# Antibody variants against the UPF0235 protein RPR_04990

The target was the UPF0235 protein RPR_04990 from Rickettsia peacockii.

Target sequence: MDKFYNYNSSSHQALLSFKVKPNSKQNLISNFVIINNIPYLKLSIKAIPEQGKANEEIINYLAKEWKLSRSNIEIIKGHTHSLKTILIKNINEDYLNWIINSYIK

Starting antibody Fv, with the heavy and light chains each numbered sequentially: VH: QVQLVQSGAEVKKPGASVKVSCKASGYDNTGYGIHWVRQAPGQGLEWMGRIILQPRLVKYAPRLQDRVTMTRDTSTSTVYMELSSLRSEDTAVYYCARSPPPGADVEDDEMYWGQGTTVTVSS VL: DVVMTQSPLSLPVTLGQPASISCKSSQSLVYGNGITFLNWFQQRPGQSPRRLIYKASNRDSGVPDRFSGSGSGTDFTLKISRVEAEDVGVYYCMQDIDTTRTFGQGTRLEIK

Predicted starting complex, target first:
Amino acid sequence: MDKFYNYNSSSHQALLSFKVKPNSKQNLISNFVIINNIPYLKLSIKAIPEQGKANEEIINYLAKEWKLSRSNIEIIKGHTHSLKTILIKNINEDYLNWIINSYIK
Amino acid sequence: QVQLVQSGAEVKKPGASVKVSCKASGYDNTGYGIHWVRQAPGQGLEWMGRIILQPRLVKYAPRLQDRVTMTRDTSTSTVYMELSSLRSEDTAVYYCARSPPPGADVEDDEMYWGQGTTVTVSS
Amino acid sequence: DVVMTQSPLSLPVTLGQPASISCKSSQSLVYGNGITFLNWFQQRPGQSPRRLIYKASNRDSGVPDRFSGSGSGTDFTLKISRVEAEDVGVYYCMQDIDTTRTFGQGTRLEIK
Repeated sequence: MDKFYNYNSSSHQALLSFKVKPNSKQNLISNFVIINNIPYLKLSIKAIPEQGKANEEIINYLAKEWKLSRSNIEIIKGHTHSLKTILIKNINEDYLNWIINSYIK
Repeated sequence: QVQLVQSGAEVKKPGASVKVSCKASGYDNTGYGIHWVRQAPGQGLEWMGRIILQPRLVKYAPRLQDRVTMTRDTSTSTVYMELSSLRSEDTAVYYCARSPPPGADVEDDEMYWGQGTTVTVSS
Repeated sequence: DVVMTQSPLSLPVTLGQPASISCKSSQSLVYGNGITFLNWFQQRPGQSPRRLIYKASNRDSGVPDRFSGSGSGTDFTLKISRVEAEDVGVYYCMQDIDTTRTFGQGTRLEIK
């Protein structure tokens, strides 16, 4: 895969894969790891992994860190798993690319 | 300092291809778009497309997407724009430009332009 | 594609007088975070283009404060409070809300 995300230019939406570690000391996006040729962005979250607390904190953290509206961020796959797919709506691809590039080492 | 230096003028026949180079030196262009914009004589500006160098992301103007190809050579910090199946209406000055990403916190960074490359398509 | 429409296409102005250029887009240039994806460019005779304004109203570095941009949604204006001789050239609006970019037709500013 040549990209670290999938972007749909017609809908202005992106799909990103995350590897989430809940119950961490801090909320932190670090870097990509490749699992089965898919790039996953590593994300530590303080919230415990119960009753959607971690998923809600993921959305809140990404909205703040990436200056996005919370309503434009949706977990669409992996609600109960560490490997999650997150949809970001109403986003400019060049802005997203700038954000993502900061996590590529 | 960022400098964009373009290759020299070209004269081509209809049906040929042209490949214009744009060397970006003196700055890390990671995440910035290198854009190509052309201007036919007496006409306005037409955006042709952009390439982002890392990761490599290419987007072309829909009117040109069947004939334009943008590539890079990372070892020489050079971007290329190739336009195929040339027609007389492709006669223009072709500019490259480095643009900060829209919406990003670096958007106030300066936008740099190459000096332009004249391409003349005549029979 | 987002269509950008400028008016007027030709703008003769007396030195020292104000000038105003309109730009309309076929769709909103504002995303949900409030960022407006509208830029203004100046091209002096024989020169490469130069960005004047980004985000509809932010002057680029080195642009005199007699230039101002305003507007939101689909309607935008570039104003020059007092036209100087060096302002002769063609002015373009451009949208970058999409991954593509489109320019307006251009407005030729001339001293009459």

Every structure and binding outcome here is a prediction from a modelled interface, and none was measured.

## The arginines facing target D94

Relative to the starting design, light G32A + light R101A seemed to disfavor complex formation in the model. Light R101, in CDR-L3, had formed a salt bridge with target D94, while light G32, in CDR-L1, had only grazed target S69. The mutant could not be placed reliably on the target. Alanine cannot pair with a carboxylate, so losing the bridge was a plausible cause, although the two mutations were not separated.

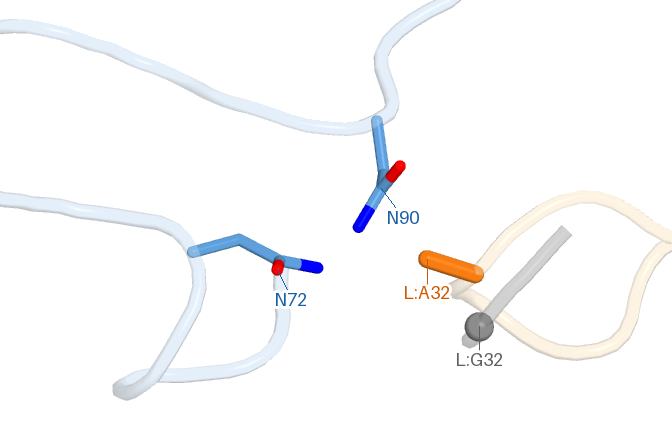
Light G32A laid onto the earlier design's pose, with the old side chain gray, the new one orange, and target N72 and N90 blue. Dashes in these pictures mark polar contacts in a single prediction; a bond that most other predictions lack is treated as absent in the text.

Against the target, the heavy R50S + heavy A104D mutant was predicted to perform worse than the starting design. Heavy R50, in CDR-H2, had also bridged to target D94, and heavy A104, in CDR-H3, had rested against target W98. No dependable complex emerged. The pair removed a positive charge and added a negative one near an acidic part of the target, and either change could have hurt.

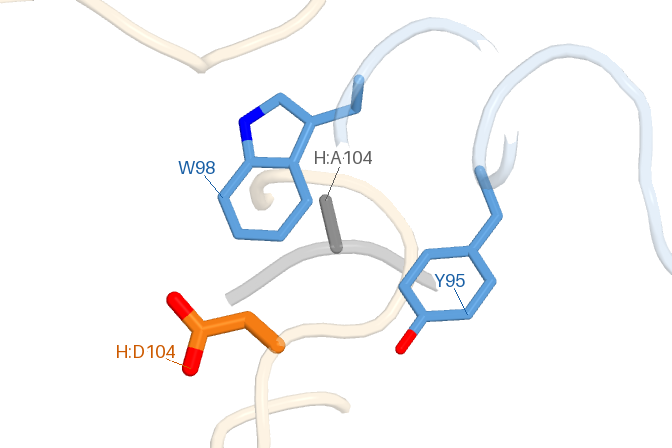
Heavy A104D beside target Y95 and W98.

## The heavy loops around target Y95 and W98

Introducing heavy D105P raised the binder's predicted affinity. The aspartate in CDR-H3 had scarcely reached target W98, whereas the proline lay against target K67 and Y95. Heavy P101 gained contact with target D94 and Y95, and light Y31 gained a hydrogen bond to target N92. In exchange, heavy P102 left target D94 and heavy A104 left target W98. Proline restricts the backbone and offers a nonpolar ring, which probably suited the tyrosine and the lysine's hydrocarbon stem. This mutant became the best design so far.

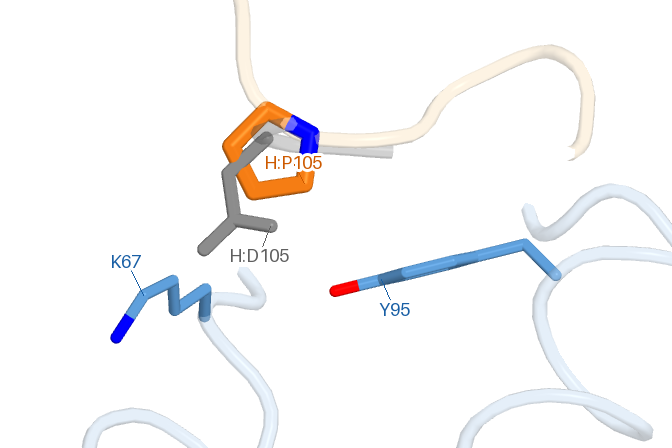
Heavy D105P with target K67 and Y95, the old binder laid onto the new pose.

Compared with the best design so far, heavy P102Y was predicted to strongly disfavor complex formation. This CDR-H3 proline had been sitting against target N92, and with tyrosine there the model found no convincing arrangement. The large ring may have lacked room, or the loop may have needed proline to hold its shape.

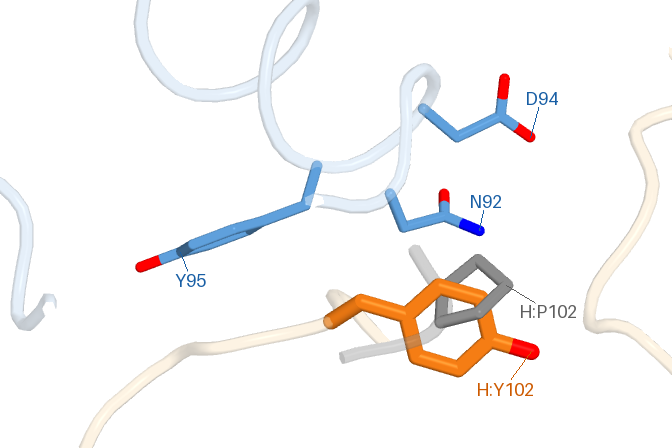
Heavy P102Y laid onto the earlier pose, near target N92, D94 and Y95.

The heavy T30Y mutant performed far worse in the model than the best design so far. Heavy T30, in CDR-H1, had made only glancing contact with target N101, and the mutant had no reliable placement. So marginal a contact did not explain the size of the loss.

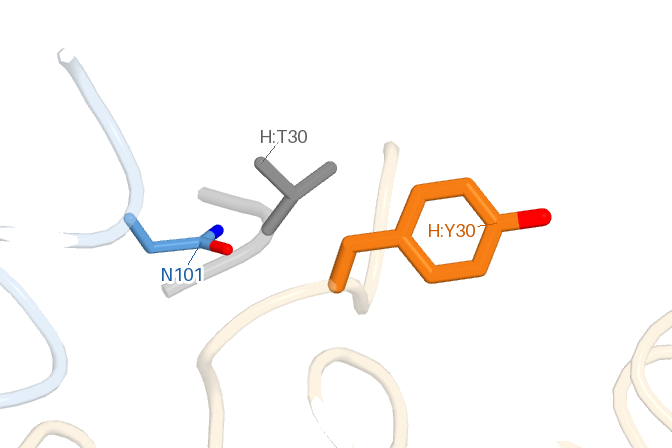
Heavy T30Y beside target N101.

Introducing heavy A104I sharply lowered predicted affinity. The alanine's methyl group had been tucked against target Y95, and the isoleucine version gave no trustworthy complex. Both side chains are nonpolar, which pointed to bulk or branching as the likely difficulty in this part of CDR-H3.

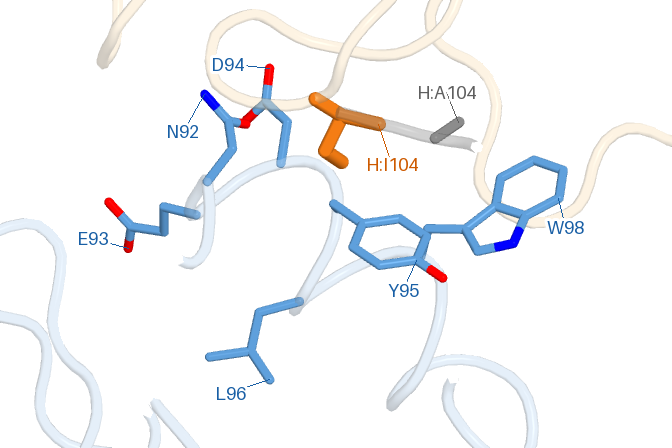
Heavy A104I laid onto the earlier pose, among target residues including D94, Y95 and W98.

## Light CDR-L1 and the heavy contacts with the target helix

Relative to the best design so far, heavy P105D + light Y31N appeared to make the modelled complex much less favorable. The heavy mutation restored the starting aspartate, removing the proline that met target K67 and Y95. Light Y31 had spread across target H12, N90, I91 and N92 and hydrogen-bonded to N92, a surface that a small, polar asparagine would struggle to cover. The mutant's binding mode was uncertain. Aspartate had already ranked below proline at heavy 105, but the asparagine's share of the loss remained unknown.

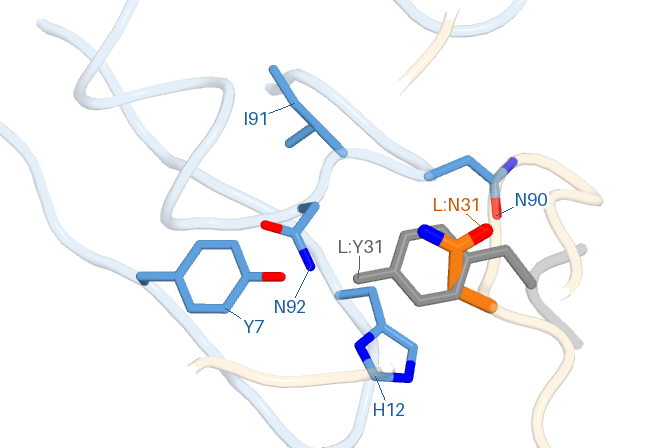
Light Y31N laid onto the earlier pose, with target Y7, H12, N90, I91 and N92.

Against the target, heavy Y32K + light N33M was computed to perform far worse than the best design so far. Heavy Y32, in CDR-H1, had leaned on target W98, which the lysine hardly reached. Light N33 had contacted target N90, while the methionine met target S69 instead. Neighboring light G32 lost its backbone hydrogen bond to target N90, although heavy P102 regained target D94. Poorer aromatic packing and a loosened CDR-L1 may both have contributed.

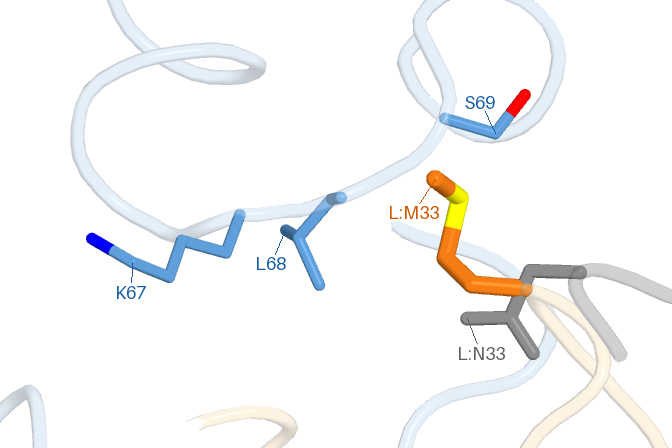
Light N33M with target K67, L68 and S69, the old binder laid onto the new pose.

Introducing heavy P101E + light G32Q greatly reduced expected affinity. Heavy P101 had nestled among target D94, Y95 and W98, and the backbone of light G32 had hydrogen-bonded to target N90. The model could not settle on a complex for the mutant. Glutamate may have been repelled by target D94, while glutamine may have denied CDR-L1 a backbone shape open to glycine.

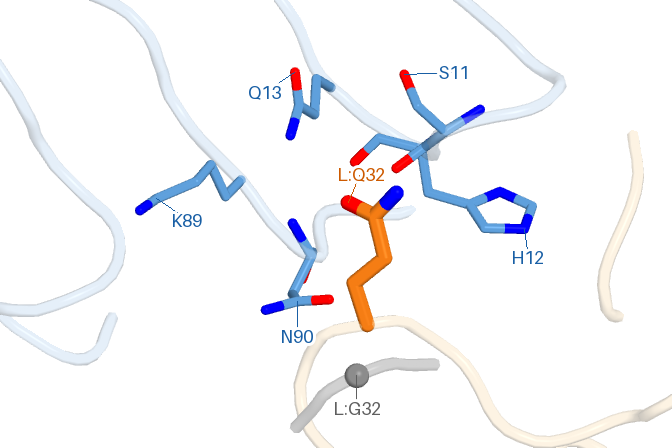
Light G32Q laid onto the earlier pose, near target S11, H12, Q13, K89 and N90.

Set against the best design so far, heavy P101F + light I97N was predicted to strongly disfavor binding, and its new contacts could not be assigned with confidence. Phenylalanine kept heavy 101 nonpolar but may have been too large for the proline's place by target D94, Y95 and W98. Light I97, in CDR-L3, had touched target H12 and made a backbone hydrogen bond to target N92. Asparagine could in principle keep that bond, but offered less nonpolar surface.

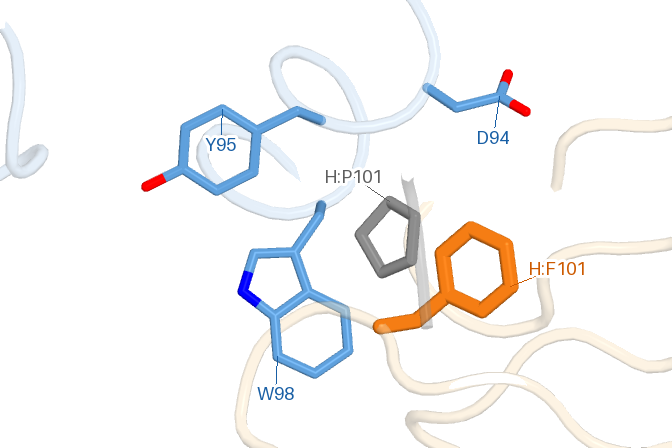
Heavy P101F laid onto the earlier pose, with target D94, Y95 and W98.

## Along the target helix from E93 to N101

The heavy G33F + light T99S mutant was predicted to perform better than the best design so far. Heavy G33, in CDR-H1, had made no steady contact, whereas phenylalanine reached target D94. In CDR-L3, serine kept the threonine's contact with target E93. The binder also shifted: the backbone of heavy G31 hydrogen-bonded to target W98, heavy I52 met target N101, and heavy Q54 met target I104. Heavy Y32 left target W98, heavy P101 left target D94, and light Y31 lost its hydrogen bond to target N92. The new ring may have filled empty space, but neither mutation was tested alone. Both were carried forward.

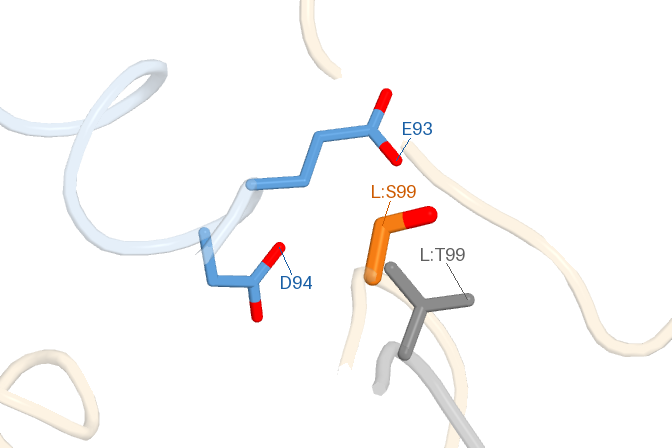
Light T99S beside target E93 and D94.

Introducing heavy I52Y + heavy P105E steeply lowered predicted affinity. Heavy I52, in CDR-H2, had fitted against target W98 and N101. The tyrosine contacted target N97 and W98 and hydrogen-bonded to the backbone of target D94 and W98. However, heavy Q54, R56 and L57 lost contacts with target I104, K105 and I100, respectively. Glutamate at heavy 105 kept target K67 but gave up Y95. The new hydrogen bonds apparently could not repay these losses.

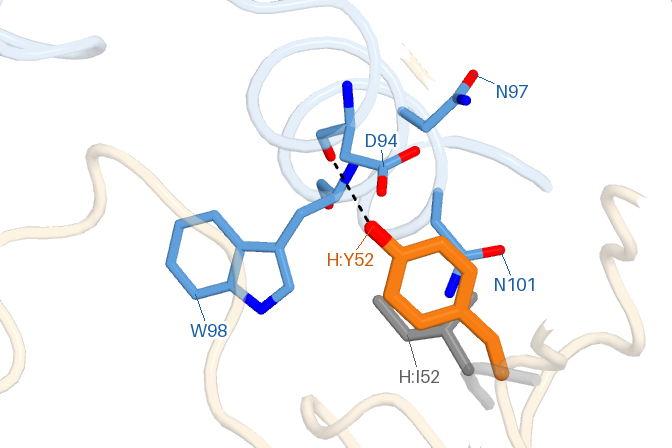
Heavy I52Y with target D94, N97, W98 and N101.

Relative to the best design so far, heavy R50Q + light G32V seemed to greatly disfavor the modelled complex. Neutral glutamine only brushed target D94, where arginine had formed a salt bridge. Valine touched target H12 and N90 but lacked the glycine's backbone hydrogen bond to N90. Light Y31 gained a hydrogen bond to target H12, while heavy R56 lost its bond to target K105 and heavy L57 parted from target I100 and N101. Either mutation could have unsettled the fit.

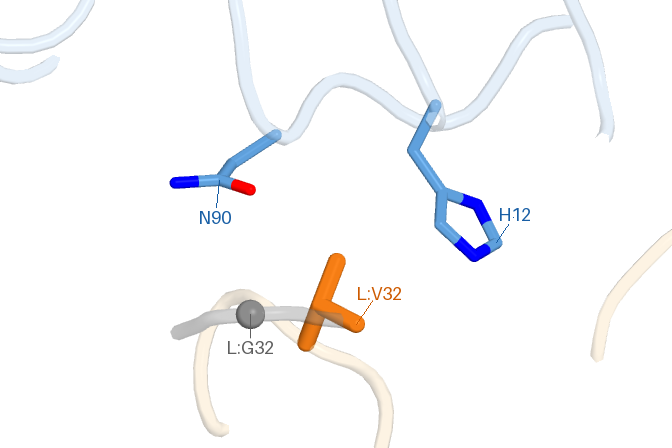
Light G32V beside target H12 and N90.

## The light loops near target S9, H12 and N92

Against the target, the light Y31L + light D98Q mutant performed better in the model than the best design so far. Leucine kept contact with target H12, I91 and N92, but gave up target N90 and the tyrosine's hydrogen bonds to target Y7 and the I91 backbone. Light D98 had only skimmed target S9, N92, E93 and D94, whereas glutamine hydrogen-bonded to the S9 backbone.

Elsewhere, heavy F33 gained target W98, and light S99 exchanged packing against target E93 for a hydrogen bond to D94. Heavy P102 left target N92, and light N33 left target N90. Removing a negative charge near the target's acidic pair may have helped, though the credit could not be divided. Both mutations were kept.

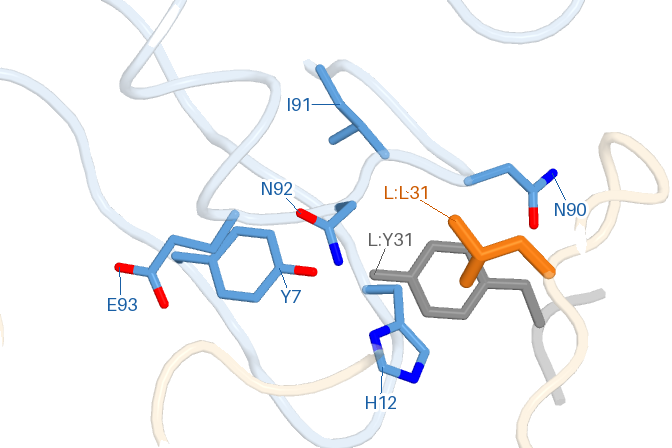
Light Y31L among target Y7, H12, N90, I91, N92 and E93.

## Heavy CDR-H2 and CDR-H3 near target W98 and N101

Introducing heavy I52L + light I97V lowered computed affinity. Leucine at heavy 52 kept target N101 but lost W98. The shorter valine at light 97 kept its backbone hydrogen bond to target N92 but lost H12. Target W98 also lost heavy F33, while gaining heavy A104, P105 and V106. Both mutations were conservative, suggesting that isoleucine's exact shape mattered at one or both positions.

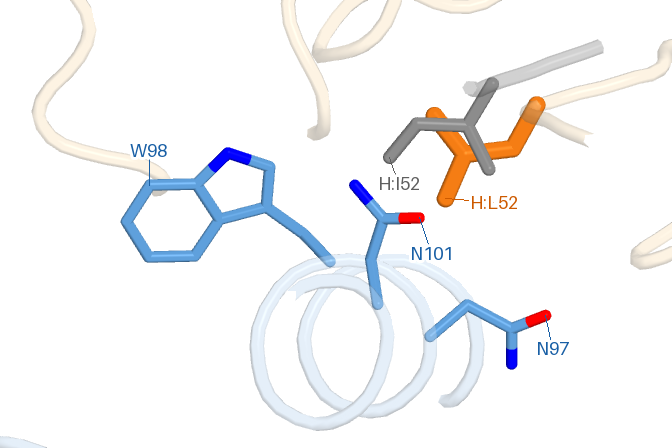
Heavy I52L with target N97, W98 and N101.

Compared with the best design so far, heavy A104V was predicted to strongly disfavor complex formation. Valine kept the alanine's contact with target Y95 and added W98. Yet heavy F33 lost target W98, and hydrogen bonds disappeared from heavy R50 to target N97 and from heavy Q54 to the target I104 backbone. As with isoleucine, a branched side chain here seemed to need more room than the interface allowed.

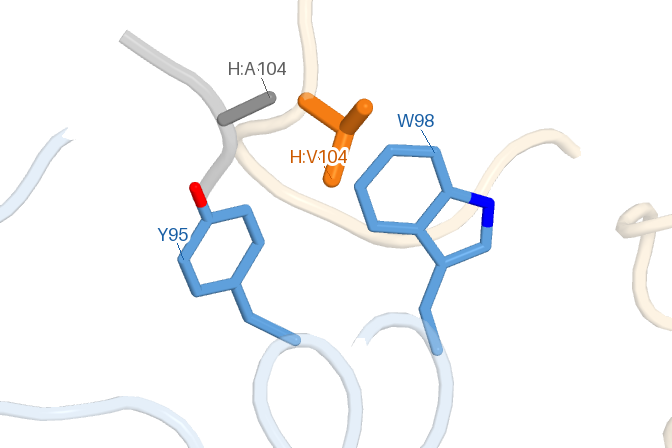
Heavy A104V beside target Y95 and W98.

The heavy L53Y mutant was predicted to perform about on a par with the best design so far. Leucine and tyrosine alike only grazed target N101, so this CDR-H2 side chain probably contributed little. The mutation was not carried forward.

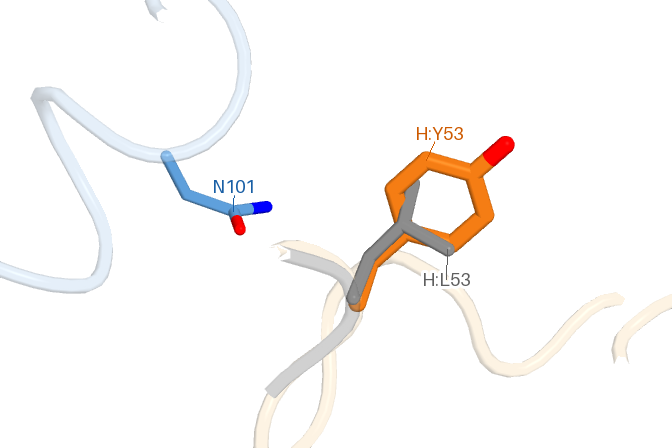
Heavy L53Y beside target N101.

## The whole interface

The best design overall carried heavy G33F + heavy D105P + light Y31L + light D98Q + light T99S. It had a confidently modelled interface and ranked far above the start in predicted binding.

Final sequence: VH: QVQLVQSGAEVKKPGASVKVSCKASGYDNTGYFIHWVRQAPGQGLEWMGRIILQPRLVKYAPRLQDRVTMTRDTSTSTVYMELSSLRSEDTAVYYCARSPPPGAPVEDDEMYWGQGTTVTVSS VL: DVVMTQSPLSLPVTLGQPASISCKSSQSLVLGNGITFLNWFQQRPGQSPRRLIYKASNRDSGVPDRFSGSGSGTDFTLKISRVEAEDVGVYYCMQDIQSTRTFGQGTRLEIK

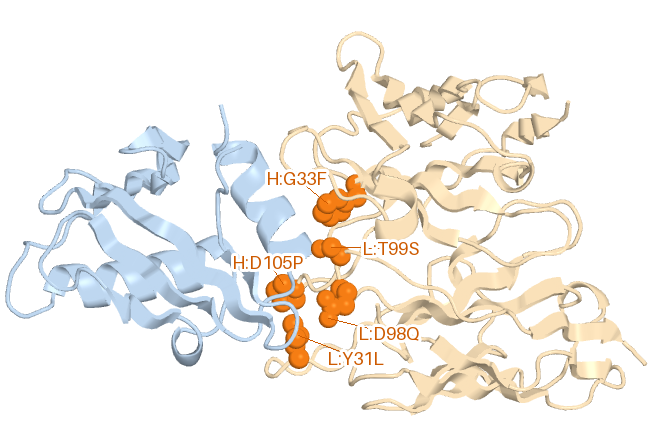
The final complex, with the target pale blue, the binder pale orange, and side chains that differ from the start as orange spheres.

The predictions favored positive charge facing the acidic start of the target helix. Heavy R50 and light R101 bridged to target D94, and heavy K59 to target E93, with neutral, polar light Q98 and S99 nearby. Around target Y95 and W98, they favored closely fitted nonpolar residues: phenylalanine at heavy 33, isoleucine at heavy 52, and a compact CDR-H3 with prolines at 101, 102 and 105 and alanine at 104. Heavy Q54, R56 and L57 extended the interface toward the target's C terminus. At target H12 and N90 to N92, the preferred design used aliphatic light L31 and I97, with backbone hydrogen bonds from light G32, D96 and I97.

The clearest predicted changes to avoid were larger side chains at heavy 104 and tyrosine at heavy 30 or 102, each tested alone. Mutants that replaced either bridging arginine, heavy I52, heavy P101, light G32 or light I97 also ranked lower, though always with a second mutation present. Added contacts offered no assurance of a predicted gain when others were lost along the helix.